# A minibinder interface on an Acidihalobacter histidine phosphatase family protein

The starting design was a 64-residue minibinder with three helices, which rested mainly by its third helix against a histidine phosphatase family protein from Acidihalobacter. All structures and binding outcomes described here came from computation, and none was measured.

Target sequence: MEVDLLRHGEPVGGLRYRGDGVDDPLSETGWRQMWAAVEGAPGWVRIVSSPMRRAHAFAAALAERLGIACTTDPRLREVGMGAWEGLTREQVQAADAQAFAAYYANPVVGRPPGAESLESLCLRVNAALDDLRGDGPLLVVAHAGVMRAAIARAVEGSAAAMMRIPVPYAGMTRLRRDARGWALVGHSIG

Starting binder sequence: MDIDDVNESNLEDVRKVFKKYVKKHPELKTDSIKEALREDSDDDFFMFVFYRFKSKVEEERKKR

Predicted starting complex, target first:
Amino acid sequence: MEVDLLRHGEPVGGLRYRGDGVDDPLSETGWRQMWAAVEGAPGWVRIVSSPMRRAHAFAAALAERLGIACTTDPRLREVGMGAWEGLTREQVQAADAQAFAAYYANPVVGRPPGAESLESLCLRVNAALDDLRGDGPLLVVAHAGVMRAAIARAVEGSAAAMMRIPVPYAGMTRLRRDARGWALVGHSIG
Amino acid sequence: MDIDDVNESNLEDVRKVFKKYVKKHPELKTDSIKEALREDSDDDFFMFVFYRFKSKVEEERKKR
């Protein structure tokens, strides 16, 4: 079974930490990015998305255009960022420069107050992907953290490896599941 | 502007300083740095690469 993962495009509201608590919709630029990313698409048989607006709005629109089903799975929401949700990098650094530096030095340990652990993210994302059924190809529309978690498992990487994986807006990754488990077919397909 | 003096919350300034430093020190350029410096680079990925690089520079200065 082939599964394509698509990160949402640029949301409204500029650069900020959104996590799973800030539900900004896609910007006009974000919509254009996502439509461009699916040009020449394989014949996806259905779509599963994060319930968050920046992912689900496009997933629903694409499903309608293709005449296929679209469902949501709350386990595919972005990693929780706790106290930093809604804040810019400038606001976080001004409030606590040590915490800002600690996060970028080691995001596994240096998590914002109240943030979701990377272990929790991986467990829920992998459970959602393992529950996928059918012969595919399937499309999953979600977030950078979700894609990093899925890729890290496919390559047997640690949580620390996740932050070595660039996931640009509207970036696409292909995974394959078979009797041996999950495999990375390609990252940044486009 | 120097790598130690940049306002790390200003992503545009960090990109300029990082590019300038790597240009002066091409032997330090890695594939991760090349990827982080792309125009369409993921901002979090960029910051993680920058902090790892800054940490390596600090470690090398301590050996002196």

Along helix 3, binder F45 lay against target R164 and P166, and binder M47 against target F100 and Y104. Binder F48 met target Y103, Y104, P107 and M163, while binder Y51 covered target A101, Y104 and A105. Binder R52 sat near another positive charge, target R164.

Just before that helix, binder D42 formed a salt bridge with target R148, touched target P166 and V167, and hydrogen bonded to the V167 backbone. Binder E35 also reached target P166. Nearer the binder's N terminus, S9 contacted target R89, E90 and Q93, and binder L11 leaned on target R89.

All replacements were in the binder. Each mutant was built from and compared with the incumbent, the best design up to that point.

## The N-terminal loop and helix 3

S9E+F48K changed two separate contact sites. Loop residue S9 had hydrogen bonded to target Q93, and F48 had occupied the largely hydrophobic patch around target Y104 and M163. The pair was predicted to destabilize the complex severely, and the starting design stayed the incumbent. The mutant could not be placed reliably on the target, so its contacts were unknown. Putting a charged lysine on a nonpolar surface was a plausible cost, but the two replacements could not be assessed separately.

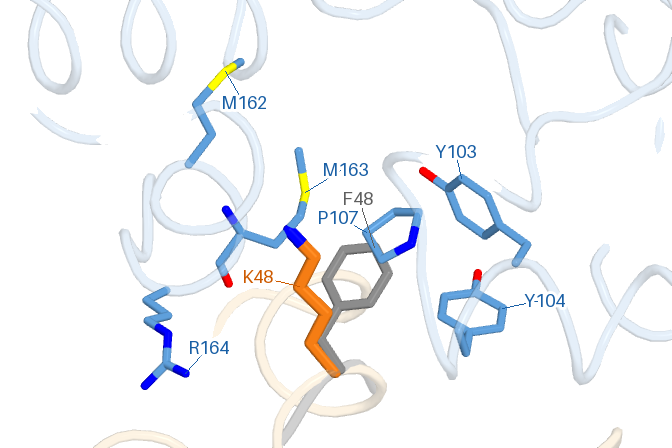
F48K, with the mutant laid onto the earlier design's pose, showing the old side chain in gray, the new one in orange and target Y103, Y104, P107, M162, M163 and R164 in blue. The close-ups each come from a single predicted structure, whose polar contacts are dashed; the description keeps to bonds found in a majority of the models.

N7D put a negative charge on a loop position that had only grazed target Q93. The result was a large predicted gain, and this mutant became the incumbent. Binder D7 made the same marginal contact, so the contacts did not explain the gain. An effect on loop shape or longer-range electrostatics was possible.

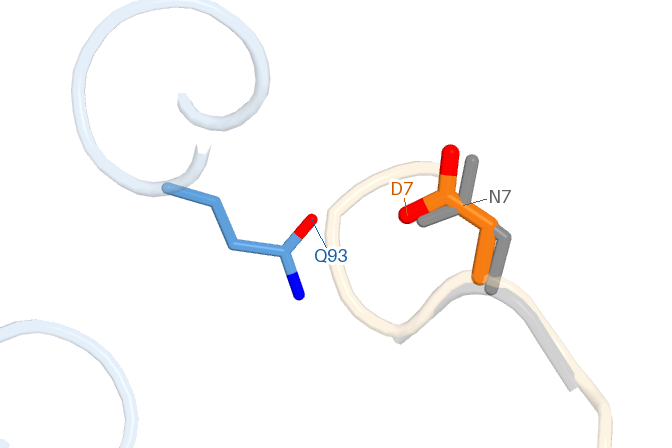
N7D beside target Q93.

D7N+S9G restored the asparagine near target Q93 and removed the serine side chain from beside target R89, E90 and Q93. The modelled interface improved, and both replacements were carried forward. Binder G9 made a backbone-to-backbone hydrogen bond with target E90, and binder N10 gained a hydrogen bond to the same residue. Binder N7 brushed target E90 and Q93, while binder Y51 lost its contact with target A105.

This new incumbent differed from the start only by S9G, so its predicted advantage over the start belonged to the glycine. Glycine allows backbone angles that other residues disfavor, which probably helped the loop approach target E90.

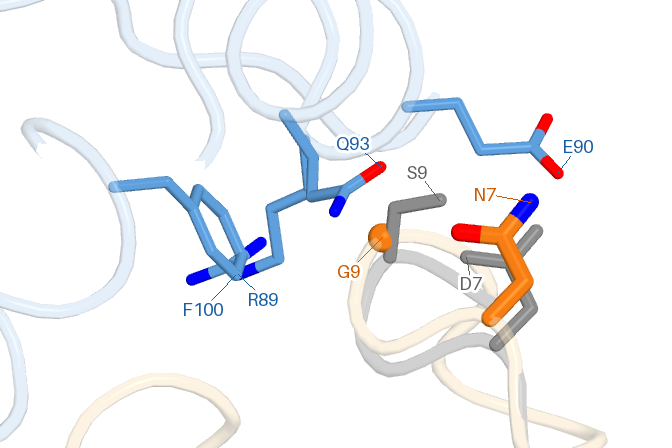
D7N+S9G with target R89, E90, Q93 and F100.

D43P introduced proline at the beginning of helix 3, where the aspartate had rested on target L15. It was predicted to be harmless but offered no advantage, and it was not kept. Binder P43 still touched target L15. Binder F48 exchanged its contacts with target Y103 and Y104 for one with R164, and binder F45 lost a contact it had with target I165. Proline is often tolerated in the first turn of a helix, which may have applied here.

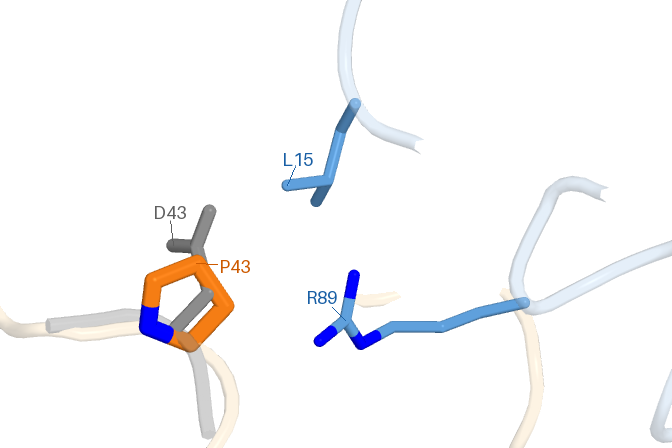
D43P with target L15 and R89.

N7L placed a hydrophobic side chain where the asparagine had skimmed target E90 and Q93. The modelled interface deteriorated sharply, and N7 was retained. Binder L7 had no persistent target contact. The hydrogen bond from binder N10 to target E90 disappeared, as did the contact between binder F45 and target I165. Asparagine and aspartate can both support turns through local hydrogen bonds, so leucine may have disturbed the shape of the loop.

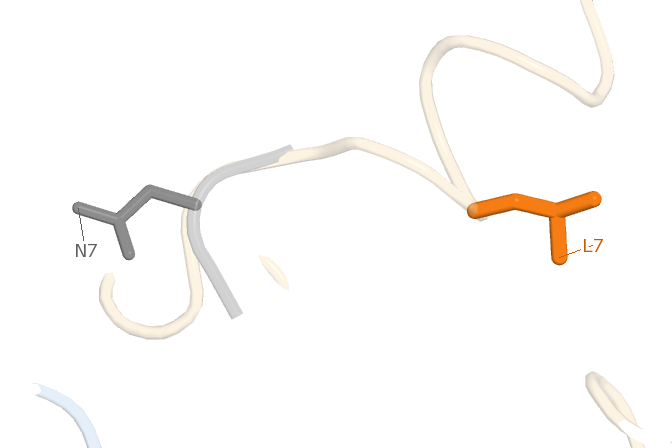
N7L, with the old binder laid onto the new pose and no target residue near enough to draw.

## Helix 2 and the target surface around M163 and R164

S32E lengthened a helix 2 side chain that had made no regular contact with the target. The replacement was predicted to stabilize the complex, and the mutant took over as incumbent. Binder E32 formed a salt bridge with target R164. Glutamate apparently supplied both the complementary charge and the length needed to reach the arginine.

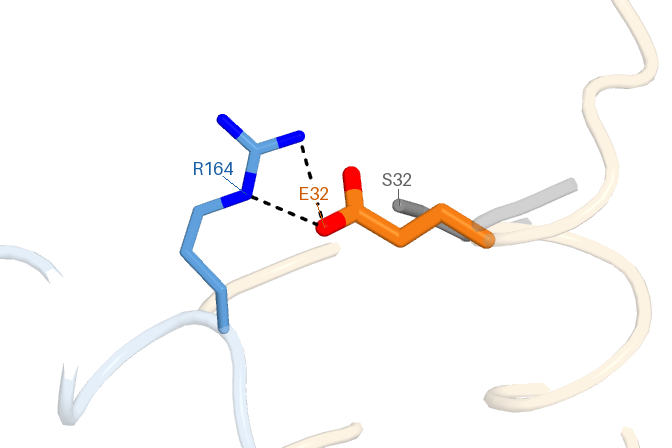
S32E and target R164.

D43R+F48V reversed the charge beside target L15 and shrank the side chain that had spanned target Y103, Y104, P107 and M163. A large predicted loss followed, and neither replacement was adopted. Binder R43 still lay on target L15, but binder V48 reached only target Y104 and M163. Binder L11, D44 and R52 picked up contacts with target R89, M163 and R164, respectively, while binder F45 lost target I165. Poorer coverage of the hydrophobic patch was a likely contributor, although the charge reversal could also have mattered.

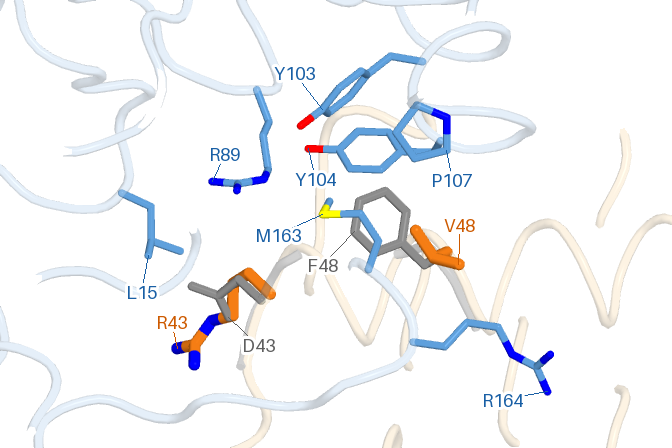
D43R+F48V with target L15, R89, Y103, Y104, P107, M163 and R164.

## Helix 3 and its surroundings

S55K added a positive charge farther along helix 3, where the serine had no lasting contact with the target. The modelled interface was essentially unchanged, and the incumbent stood. The lysine found no target partner either, which probably explained its lack of effect.

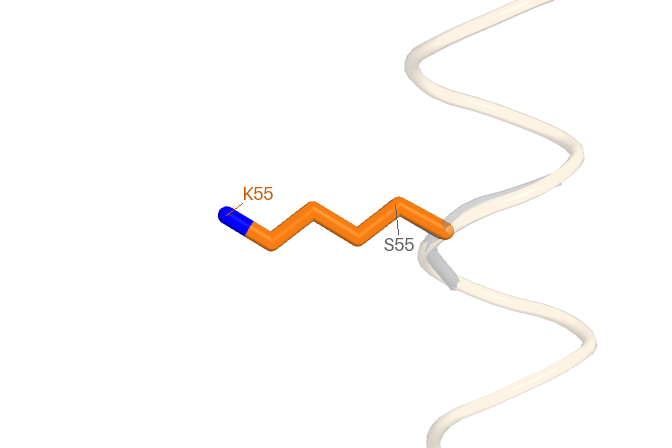
S55K, with no target residue close enough to show.

F50Y+S55K combined that lysine with an added hydroxyl on another helix 3 residue. Neither original side chain had engaged the target steadily. The pair was predicted to be neutral and was not carried forward. Binder Y50 and K55 also stayed out of the interface, suggesting that these positions had some room for variation.

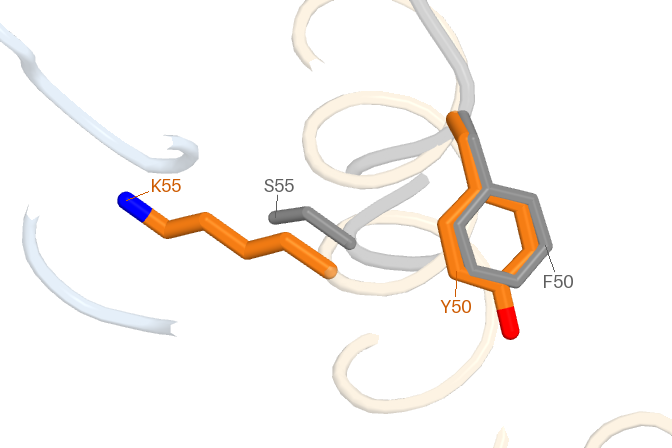
F50Y+S55K, with no target residue within drawing distance.

E35P+F48I replaced the helix 2 glutamate that lay against target P166, along with the aromatic ring on target Y103, Y104, P107 and M163. This combination was predicted to be very harmful and was dropped. Binder P35 only grazed target P166, and binder I48 lost target Y103 while keeping the other contacts. A new hydrogen bond from binder E8 to target Q93 and a salt bridge from binder D43 to target R89 did not compensate. Proline may have strained helix 2, isoleucine may have fitted less well than a flat ring, or both.

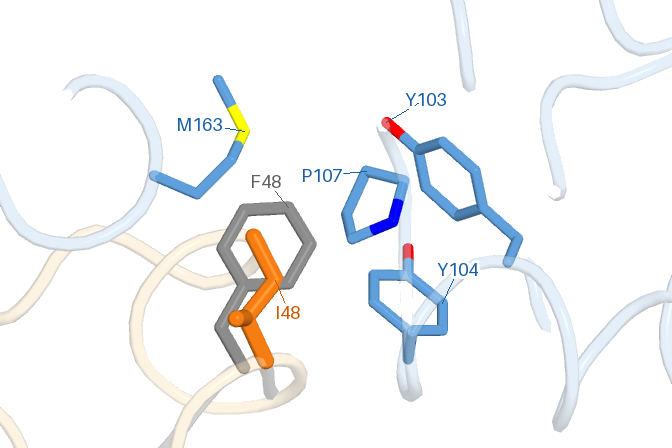
F48I with target Y103, Y104, P107 and M163.

H25Y changed a binder loop residue that had no consistent target contact. There was no appreciable predicted gain or loss, so histidine stayed. Binder Y25 likewise remained out of contact, as might be expected of a peripheral position, although binder L11 picked up a contact with target R89.

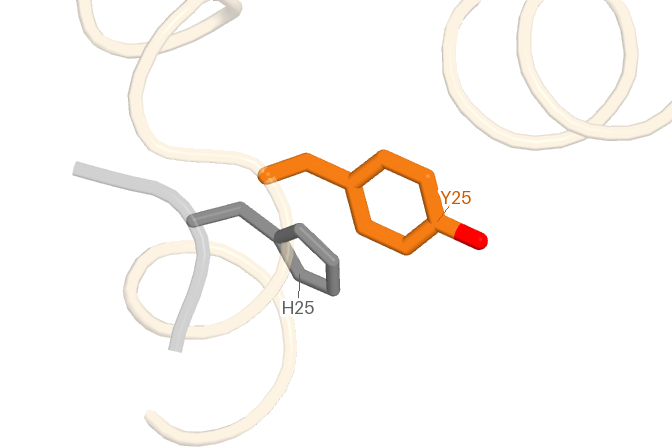
H25Y, with no target residue near enough to appear.

## Around target R164 and Y104

R52F removed the binder's positive charge from beside target R164 and substituted an aromatic ring. It was predicted to destabilize the complex strongly, and the incumbent kept its arginine. Binder F52 made only glancing contact with target R164. The contacts did not account for the loss, but the mutant showed that removing an apparent charge repulsion need not improve a prediction.

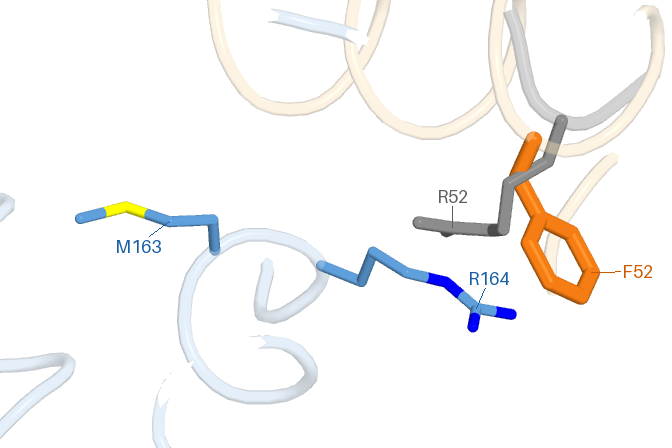
R52F beside target M163 and R164.

F48V, this time alone, removed the ring that contacted target Y103, Y104, P107 and M163. The predicted loss was large, and F48 remained. No dependable bound arrangement emerged, so the valine's contacts could not be read. This mutant showed that valine was sufficient for a severe predicted loss without D43R. Together with the lysine and isoleucine mutants, it suggested that the patch favored a broad aromatic side chain over a charged or smaller branched one.

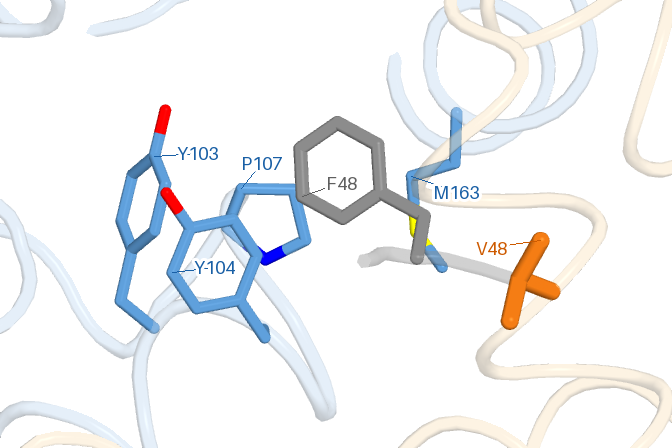
F48V, with the mutant laid onto the earlier design's pose, among target Y103, Y104, P107 and M163.

E32D kept the negative charge but took one methylene out of the side chain that formed the salt bridge with target R164. The modelled interface deteriorated, and glutamate was retained. Binder D32 had no stable target contact, like the original serine. Aspartate was probably too short to bring its charge to the arginine.

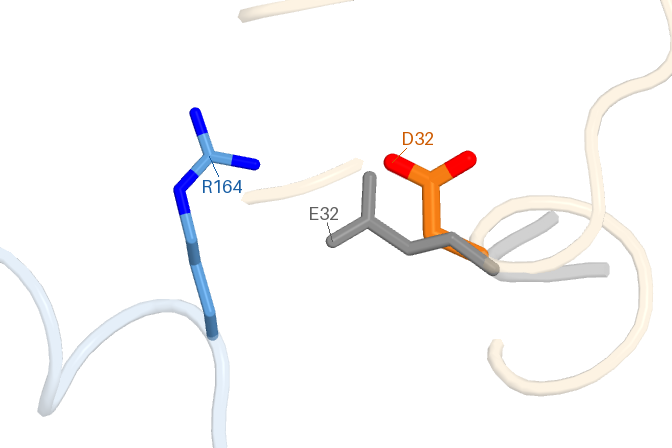
E32D and target R164.

F45Y+Y51F added a hydroxyl to the ring lying on target R164, I165 and P166, and removed one from the ring on target A101 and Y104. Together the replacements were predicted to be harmful, leaving the incumbent in place. Binder Y45 kept the same partners, while binder F51 kept its own and added target F100. These contacts offered no clear explanation. Burying a hydroxyl at binder position 45 or losing one at position 51 could each have carried a cost, but neither was tested alone.

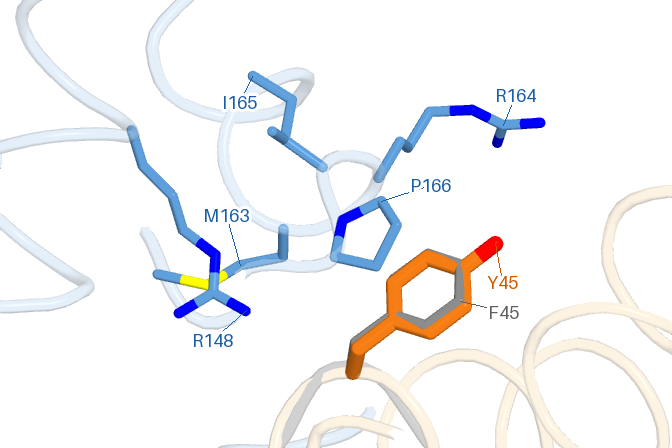
F45Y with target R148, M163, R164, I165 and P166.

## The whole interface

The best design overall was the starting binder with S9G+S32E, a large predicted gain over the start. Its interface was modelled with confidence.

Final binder sequence: MDIDDVNEGNLEDVRKVFKKYVKKHPELKTDEIKEALREDSDDDFFMFVFYRFKSKVEEERKKR

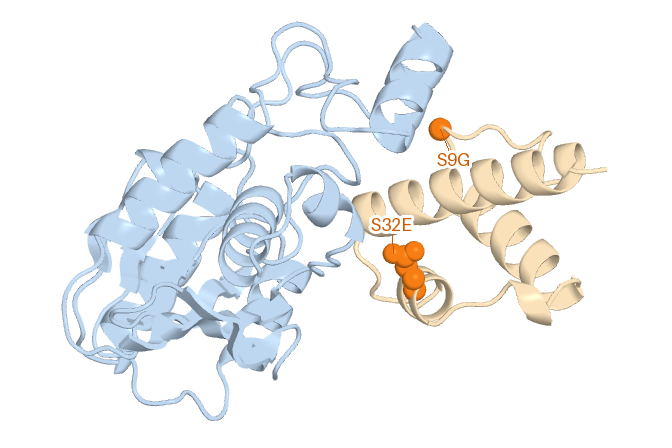
The whole final complex, with the target in pale blue, the binder in pale orange and the side chains that differ from the start as orange spheres.

The predictions favored a binder that presented an aromatic helix face to this target. The clearest preference was for phenylalanine at binder position 48, against target Y103, Y104, P107 and M163. Binder F45, M47 and Y51 extended that face, with F45 and Y51 preferred to the swapped pair. Polar contacts bordered it: binder D42 paired with target R148, and binder D44 formed a salt bridge with target R89 and a hydrogen bond to target Y104. Binder D42, D44 and M47 were never varied, so their roles rested on the modelled structure alone.

Beyond that face, the predictions favored glutamate at binder position 32, long enough to reach target R164, and glycine at binder position 9, with its backbone bonded to target E90. Binder position 7 suited a small polar residue, with aspartate preferred alongside S9 but untested alongside G9. The replacements tried at binder positions 25, 50 and 55 made little difference, as did D43P. The changes to avoid, on these predictions, were losing the ring of binder F48, shortening E32, placing leucine at position 7 and exchanging R52 for phenylalanine.